The surface covered by this nanobody was a largely helical patch on an HdeA/HdeB family protein from Roseivivax, where glutamates lay among leucines and tryptophans. All binding outcomes here are predictions drawn from modeled complexes, not measurements.

Target: MKTIWIATAACLGLAAPALAQSGADECGLQAEIVMRVVEARQDGADAERALTDVVQGLSGEGEKYAETVPLMAEWIYSLDRDVLGPAIGEAWATQCAQM

Starting nanobody: EVQLQASGGGLVQAGGSLRLSCAASGRTSSILATAWFRQAPGKEREFVTAILARIRYTSYTDSVKGRFTISRDNAKNTVYLEMNSLKPEDTAVYYCATITNPFAPGVPGLNDYDYWGQGTQVTVSS

Folding the sequences together gives this model.
Amino acid sequence: MKTIWIATAACLGLAAPALAQSGADECGLQAEIVMRVVEARQDGADAERALTDVVQGLSGEGEKYAETVPLMAEWIYSLDRDVLGPAIGEAWATQCAQM
Amino acid sequence: EVQLQASGGGLVQAGGSLRLSCAASGRTSSILATAWFRQAPGKEREFVTAILARIRYTSYTDSVKGRFTISRDNAKNTVYLEMNSLKPEDTAVYYCATITNPFAPGVPGLNDYDYWGQGTQVTVSS
């Protein structure tokens, strides 16, 4: 009796791999983070509380921006309360992309 | 439109102390952060410490933690660097610099500081 060997062809397709992955737009991710600072201020947090909470809430690719959050908070808390809104995140993404 | 004047450098023995000052003038309300950088002979300018203009937040490079303290006096538009337990490797020209543009992507690097003071020499002899 002959044993039939089933060779499993491993589809080790080199996944186009790391190259095919969609990365979060870095400027978009920063804009999301700055909007968390805006929302914290709108919710009544002071600047130090917003800084701490936003840093502690970072995860994944956002963690590399932990050292940027202090500067974001300094800027957002210097603005007139009347300009707080989604347009700040949009301005951030636009200005970042021009860099 | 921000002018910075760094001062307070000098010659000191190892283990000694110095206090640097960075006085700002001009549109000082636009300042978001002030930092100290240093440049030793033959080396690149490196970050030392930074302070936010209003929020209680400071950052230090590892080699100066526990020895250097940054502070500010907003009434005088002046940032200070208290340097204690000085070592020969702290010998450098010290520069203060400010950020006034919030749109620095990522961690602010040397190119994100838009106004610079002239340097003040710190020399630590062994």

Numbering runs sequentially along each chain, not by an antibody scheme. Mutated residues are always the binder's, and the residues they touch are the target's. Each mutant was compared with the baseline, the best design up to that point.

The first mutant combined L52M in CDR2 with F103L, A104G and V107M in CDR3. L52 had rested on P70 and E74, F103 on W75, W92 and Q95, and V107 on E67, while A104 grazed W92 and M99. Predicted affinity rose, and all four mutations entered the baseline. In a shifted pose, M52 kept the same partners and L103 added A91, while G104 and M107 made no lasting contact. Leucine may have fitted the tryptophan patch more easily, but no mutation could be credited alone.

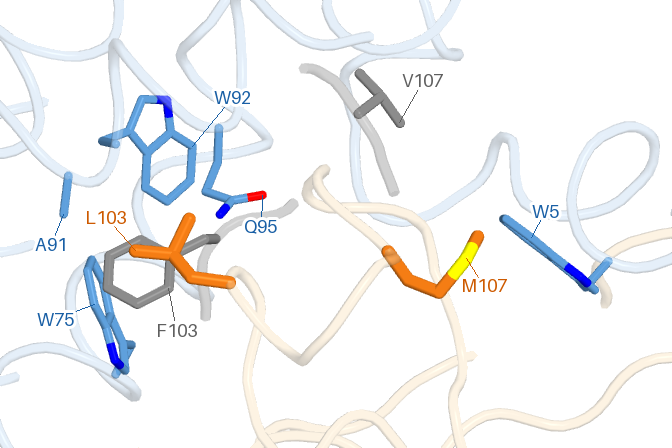
F103L and V107M near target W75, W92 and Q95, with the old binder laid onto the new pose (old side chains gray, new orange, target residues blue). Here and below, any dashes link polar atoms that lie close in one sampled model; a bond that most other predictions lack is treated as absent in the text.

Next came R54N, Y57M, S59H and Y113F. R54 had a salt bridge and backbone hydrogen bond to E74, Y57 lay on P70, and S59 and Y113 only brushed the target. The mutant ranked lower. N54 still hydrogen-bonded to E74 and M57 touched L51 and P70, but the pose shifted and the salt bridge vanished, a plausible cost beside an acidic residue.

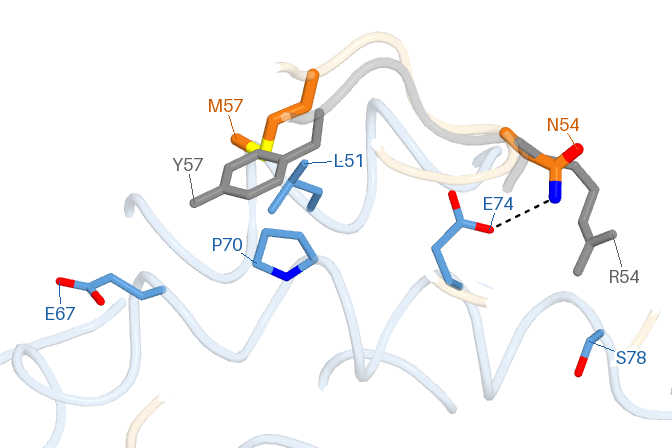
R54N and Y57M with target L51, P70 and E74.

I55H changed a CDR2 residue that nestled against A47, A73 and E74 and bonded to E74 through its backbone. Computed binding fell sharply, and no reliable pose emerged. A polar ring probably suited this small, alanine-lined site poorly.

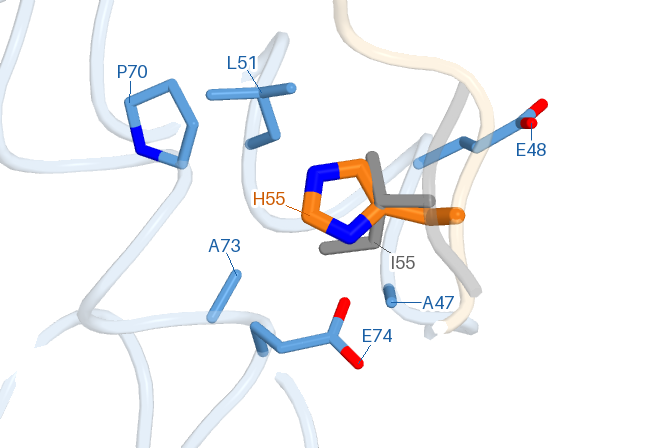
I55H among target A47, E48, A73 and E74.

P108R replaced a CDR3 proline that only skimmed L19 and M99. The predicted effect was positive, and the mutation was kept. The nanobody adopted a different pose, with R108 forming a salt bridge to E67. Charge pairing likely helped, though removing proline may also have freed the loop.

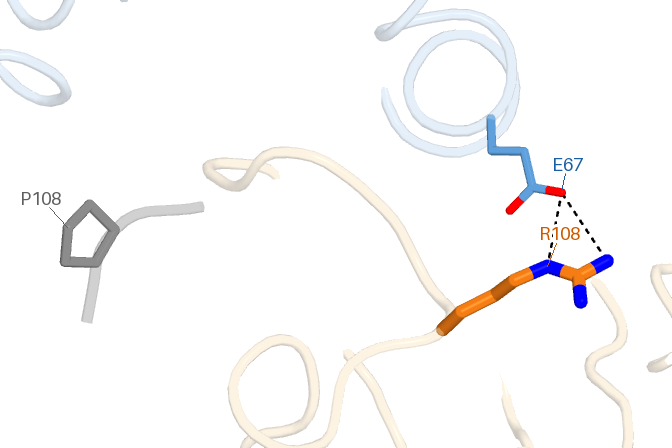
P108R and target E67, with the old binder laid onto the new pose.

R56Y was paired with L103R. The backbone of R56 had bonded to E48, and L103 sat against W92, Q95 and M99. Predicted affinity was essentially unchanged, so the baseline stayed. Y56 preserved the backbone bond, which needs no particular side chain. R103 only grazed Q95 and M99, but new contacts elsewhere, including binder L32 and P102 on target L71, may have compensated.

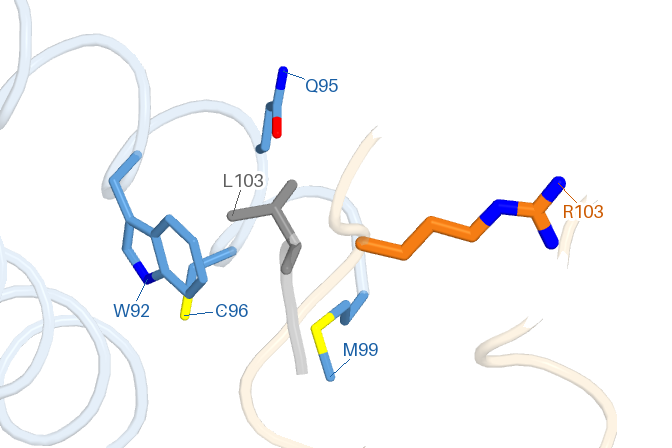
L103R beside target W92, Q95, C96 and M99.

Another mutant carried L32I, M52Y, Y57R and R108Q. L32 in CDR1 had touched E74 and W75, M52 covered P70, L71 and E74, Y57 lay on L51 and P70, and R108 paired with E67. Computed binding went down. The pose shifted, I32 traded W75 for L71, and Y52 retained methionine's partners. R57 scarcely reached the target and Q108 lost E67, so weaker packing and the missing charge could both have contributed.

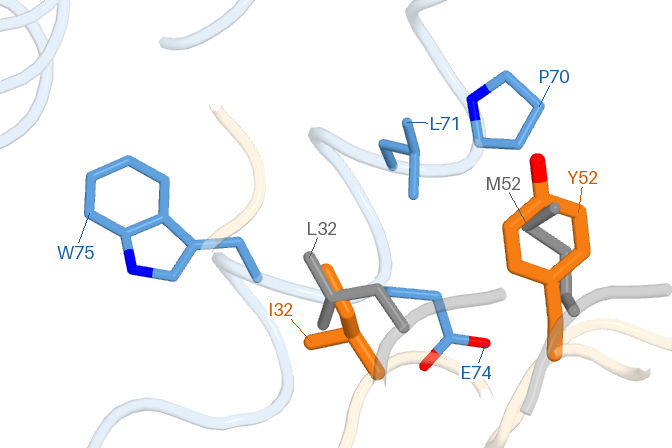
M52Y and L32I with target P70, L71, E74 and W75.

R54S, I55W, R56S and P102W were then made together. The three CDR2 residues had held E74, E48 and the neighboring alanines, while P102 in CDR3 leaned on W75 and W92. The predicted effect was strongly negative. Without a trustworthy pose, the cause remained uncertain, although losing two arginines and adding two bulky rings could have upset both charge and fit.

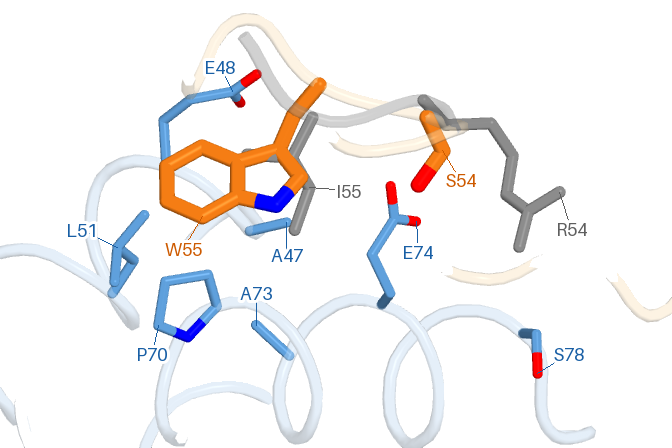
I55W and R54S near target A47, E48, A73 and E74, with the mutant laid onto the earlier pose.

R108F, on its own, altered the arginine paired with E67. Predicted affinity fell. Phenylalanine still lay against E67 but could not form a salt bridge, suggesting that charge mattered more here than contact alone.

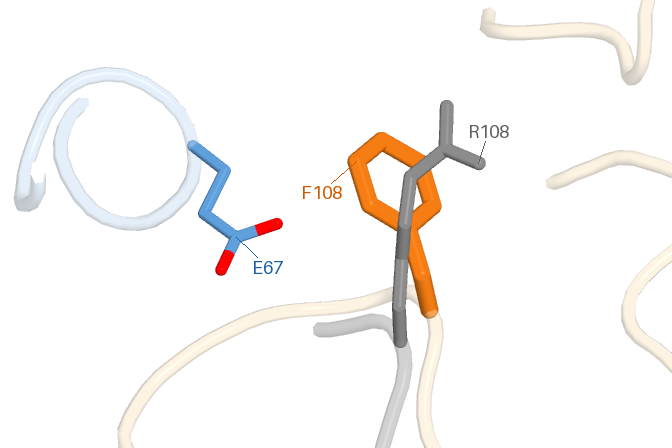
R108F next to target E67.

A53W and P102L changed an alanine whose backbone bonded to E74 and the proline on W75 and W92. This mutant ranked far lower. L102 added L71, but the pose shifted and W53 lost the backbone bond. Tryptophan may have pushed CDR2 out of place, though the proline's loss could also have mattered.

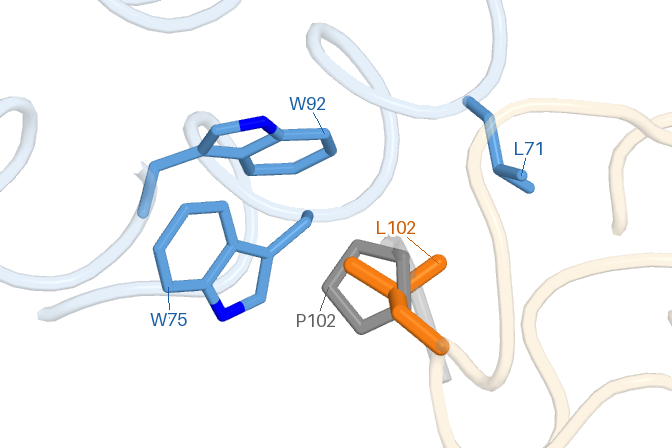
P102L with target L71, W75 and W92.

M52T came with D112A. M52 had spanned P70, L71 and E74, whereas D112 in CDR3 had no regular partner. Computed binding went up, and both mutations joined the baseline. T52 touched only E74, A112 stayed clear of the target, and binder L103 gained target C96. A smaller residue might have eased CDR2's fit, or removing a negative charge might have reduced repulsion from the acidic surface. The two effects were not separated.

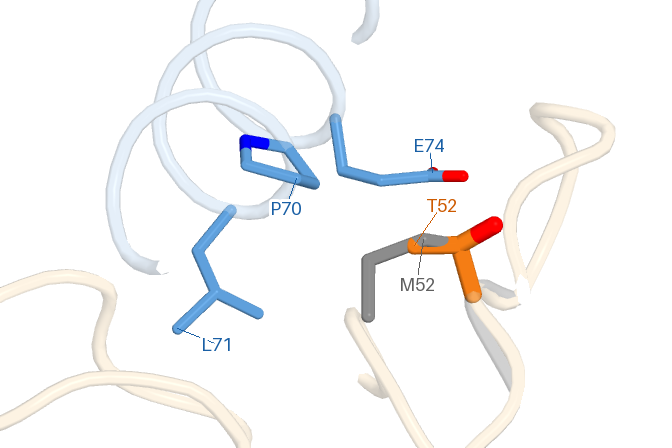
M52T beside target P70, L71 and E74.

In the mutant with A53G and G106D, the original alanine had bonded to E74, and the CDR3 glycine had lightly touched E67, T68 and L71. Predicted affinity dropped steeply. G53 kept the backbone bond, while D106 pressed against E67. Repulsion between the two acids was a likely cause, perhaps compounded by a looser CDR2.

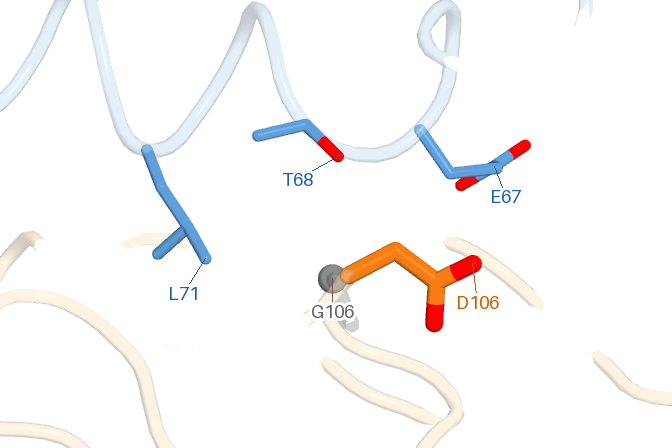
G106D near target E67, T68 and L71.

L103I and G106S altered that same glycine and the leucine lying on W92, Q95, C96 and M99. The predicted effect was negative. I103 lost M99, and S106 merely brushed T68. Isoleucine's earlier branching may have shortened its reach, or the loop may have needed glycine's flexibility.

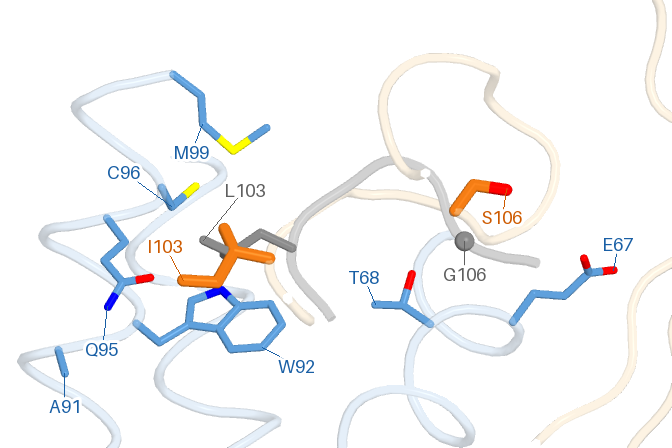
L103I and G106S with target E67, T68, W92, Q95, C96 and M99.

T52Y replaced a threonine whose only partner was E74. It ranked lower. Y52 reached P70 and L71 as well, and binder R54 gained packing, but binder I55 lost A73 and binder Y57 lost L51 and P70. The ring apparently made its contacts at its neighbors' expense.

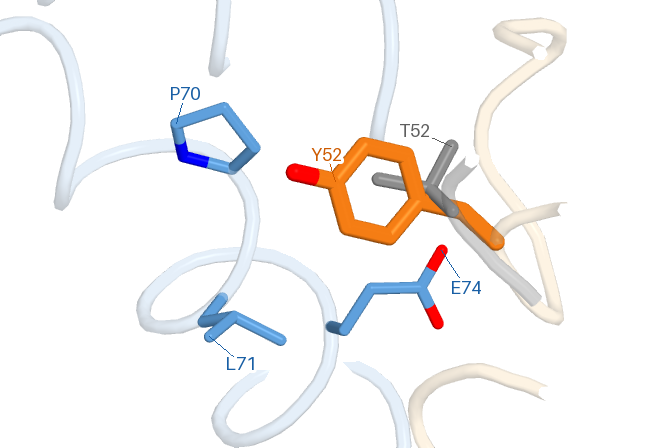
T52Y with target P70, L71 and E74.

P102W was tried alone, at a proline now touching L71, W75 and W92. Computed binding went down. Tryptophan added T68 and M72, yet binder L103 came away from W92, Q95 and C96. Again, a large side chain seemed to displace a useful neighbor.

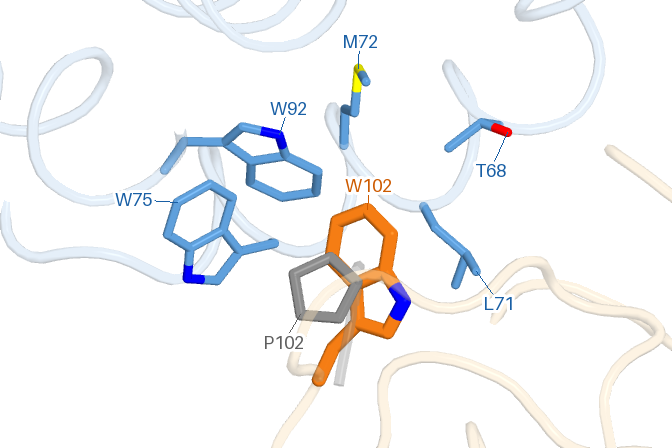
P102W among target T68, L71, M72, W75 and W92.

P105K changed a CDR3 proline in only faint contact with T68. The ranking held about level, and the baseline was retained. Lysine likewise just grazed T68, suggesting that added positive charge did little without an acidic partner.

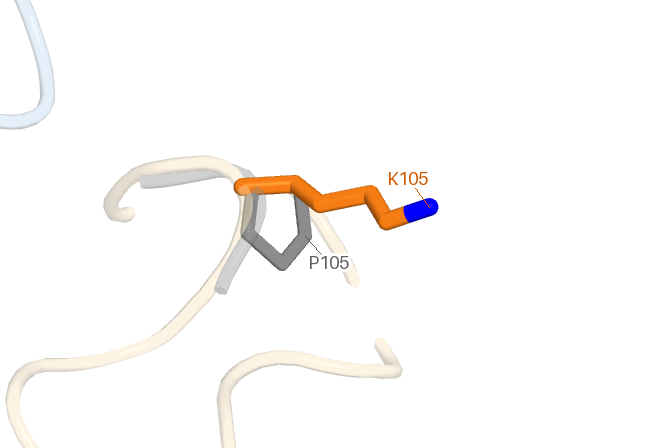
P105K, with no target residue close enough to be drawn.

L32S, I55M, G106R and R108G formed another mutant. L32 had packed against E74 and W75, I55 against A47, E48, A73 and E74, and R108 against E67, which G106 also skimmed. Predicted affinity fell a long way. No dependable pose was found, so the loss could not be assigned, although every mutant replacing I55 had ended this way.

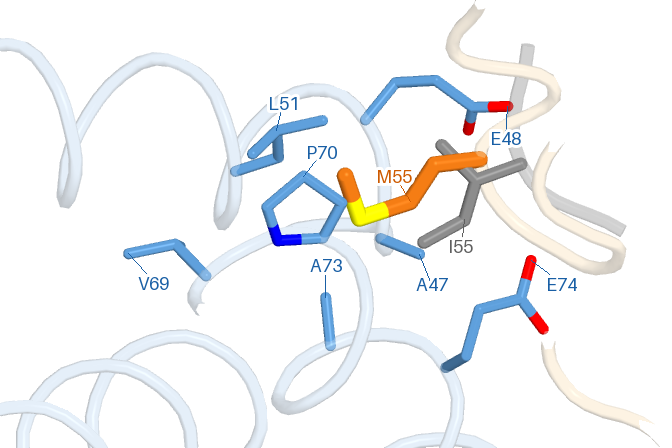
I55M near target A47, E48, A73 and E74, with the mutant laid onto the earlier pose.

The best design overall carried L52T, F103L, A104G, V107M, P108R and D112A. It ranked far higher than the starting nanobody, and its interface was modeled with confidence.

Final nanobody: EVQLQASGGGLVQAGGSLRLSCAASGRTSSILATAWFRQAPGKEREFVTAITARIRYTSYTDSVKGRFTISRDNAKNTVYLEMNSLKPEDTAVYYCATITNPLGPGMRGLNAYDYWGQGTQVTVSS

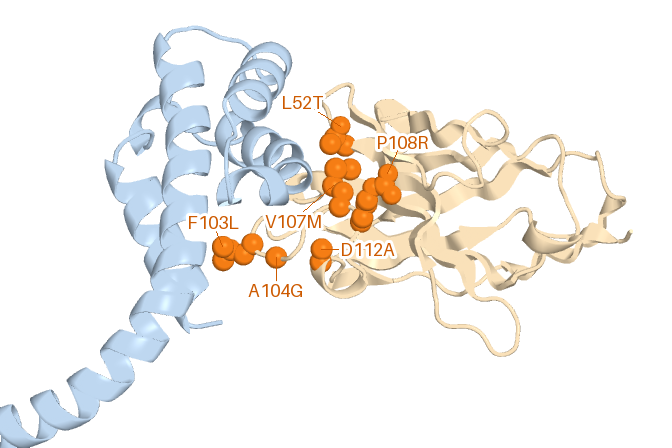
The final complex, with the target pale blue, the binder pale orange and side chains differing from the start as orange spheres.

On this target, the predictions favored a CDR2 held closely against the glutamates. The backbones of binder A53, R54 and I55 bonded to target E74, with salt bridges from R54 to E74 and R56 to E48, though R56 appeared replaceable. Binder position 55 favored isoleucine against target A47 and A73, and position 52 did better with threonine than tyrosine. Binder Y57 covered target L51 and P70 and hydrogen-bonded to E67.

Across the target's hydrophobic patch of L71, W75 and W92, the predictions favored moderately sized nonpolar side chains, supplied by binder L32, I99, P102, L103 and M107. Near target E67, they favored glycine at binder position 106 and arginine at 108, although the final model showed that arginine packing without a salt bridge. They argued against replacing I55, placing an acid beside E67, or putting large rings at binder positions 52, 102 and probably 53, where extra bulk tended to cost neighboring contacts.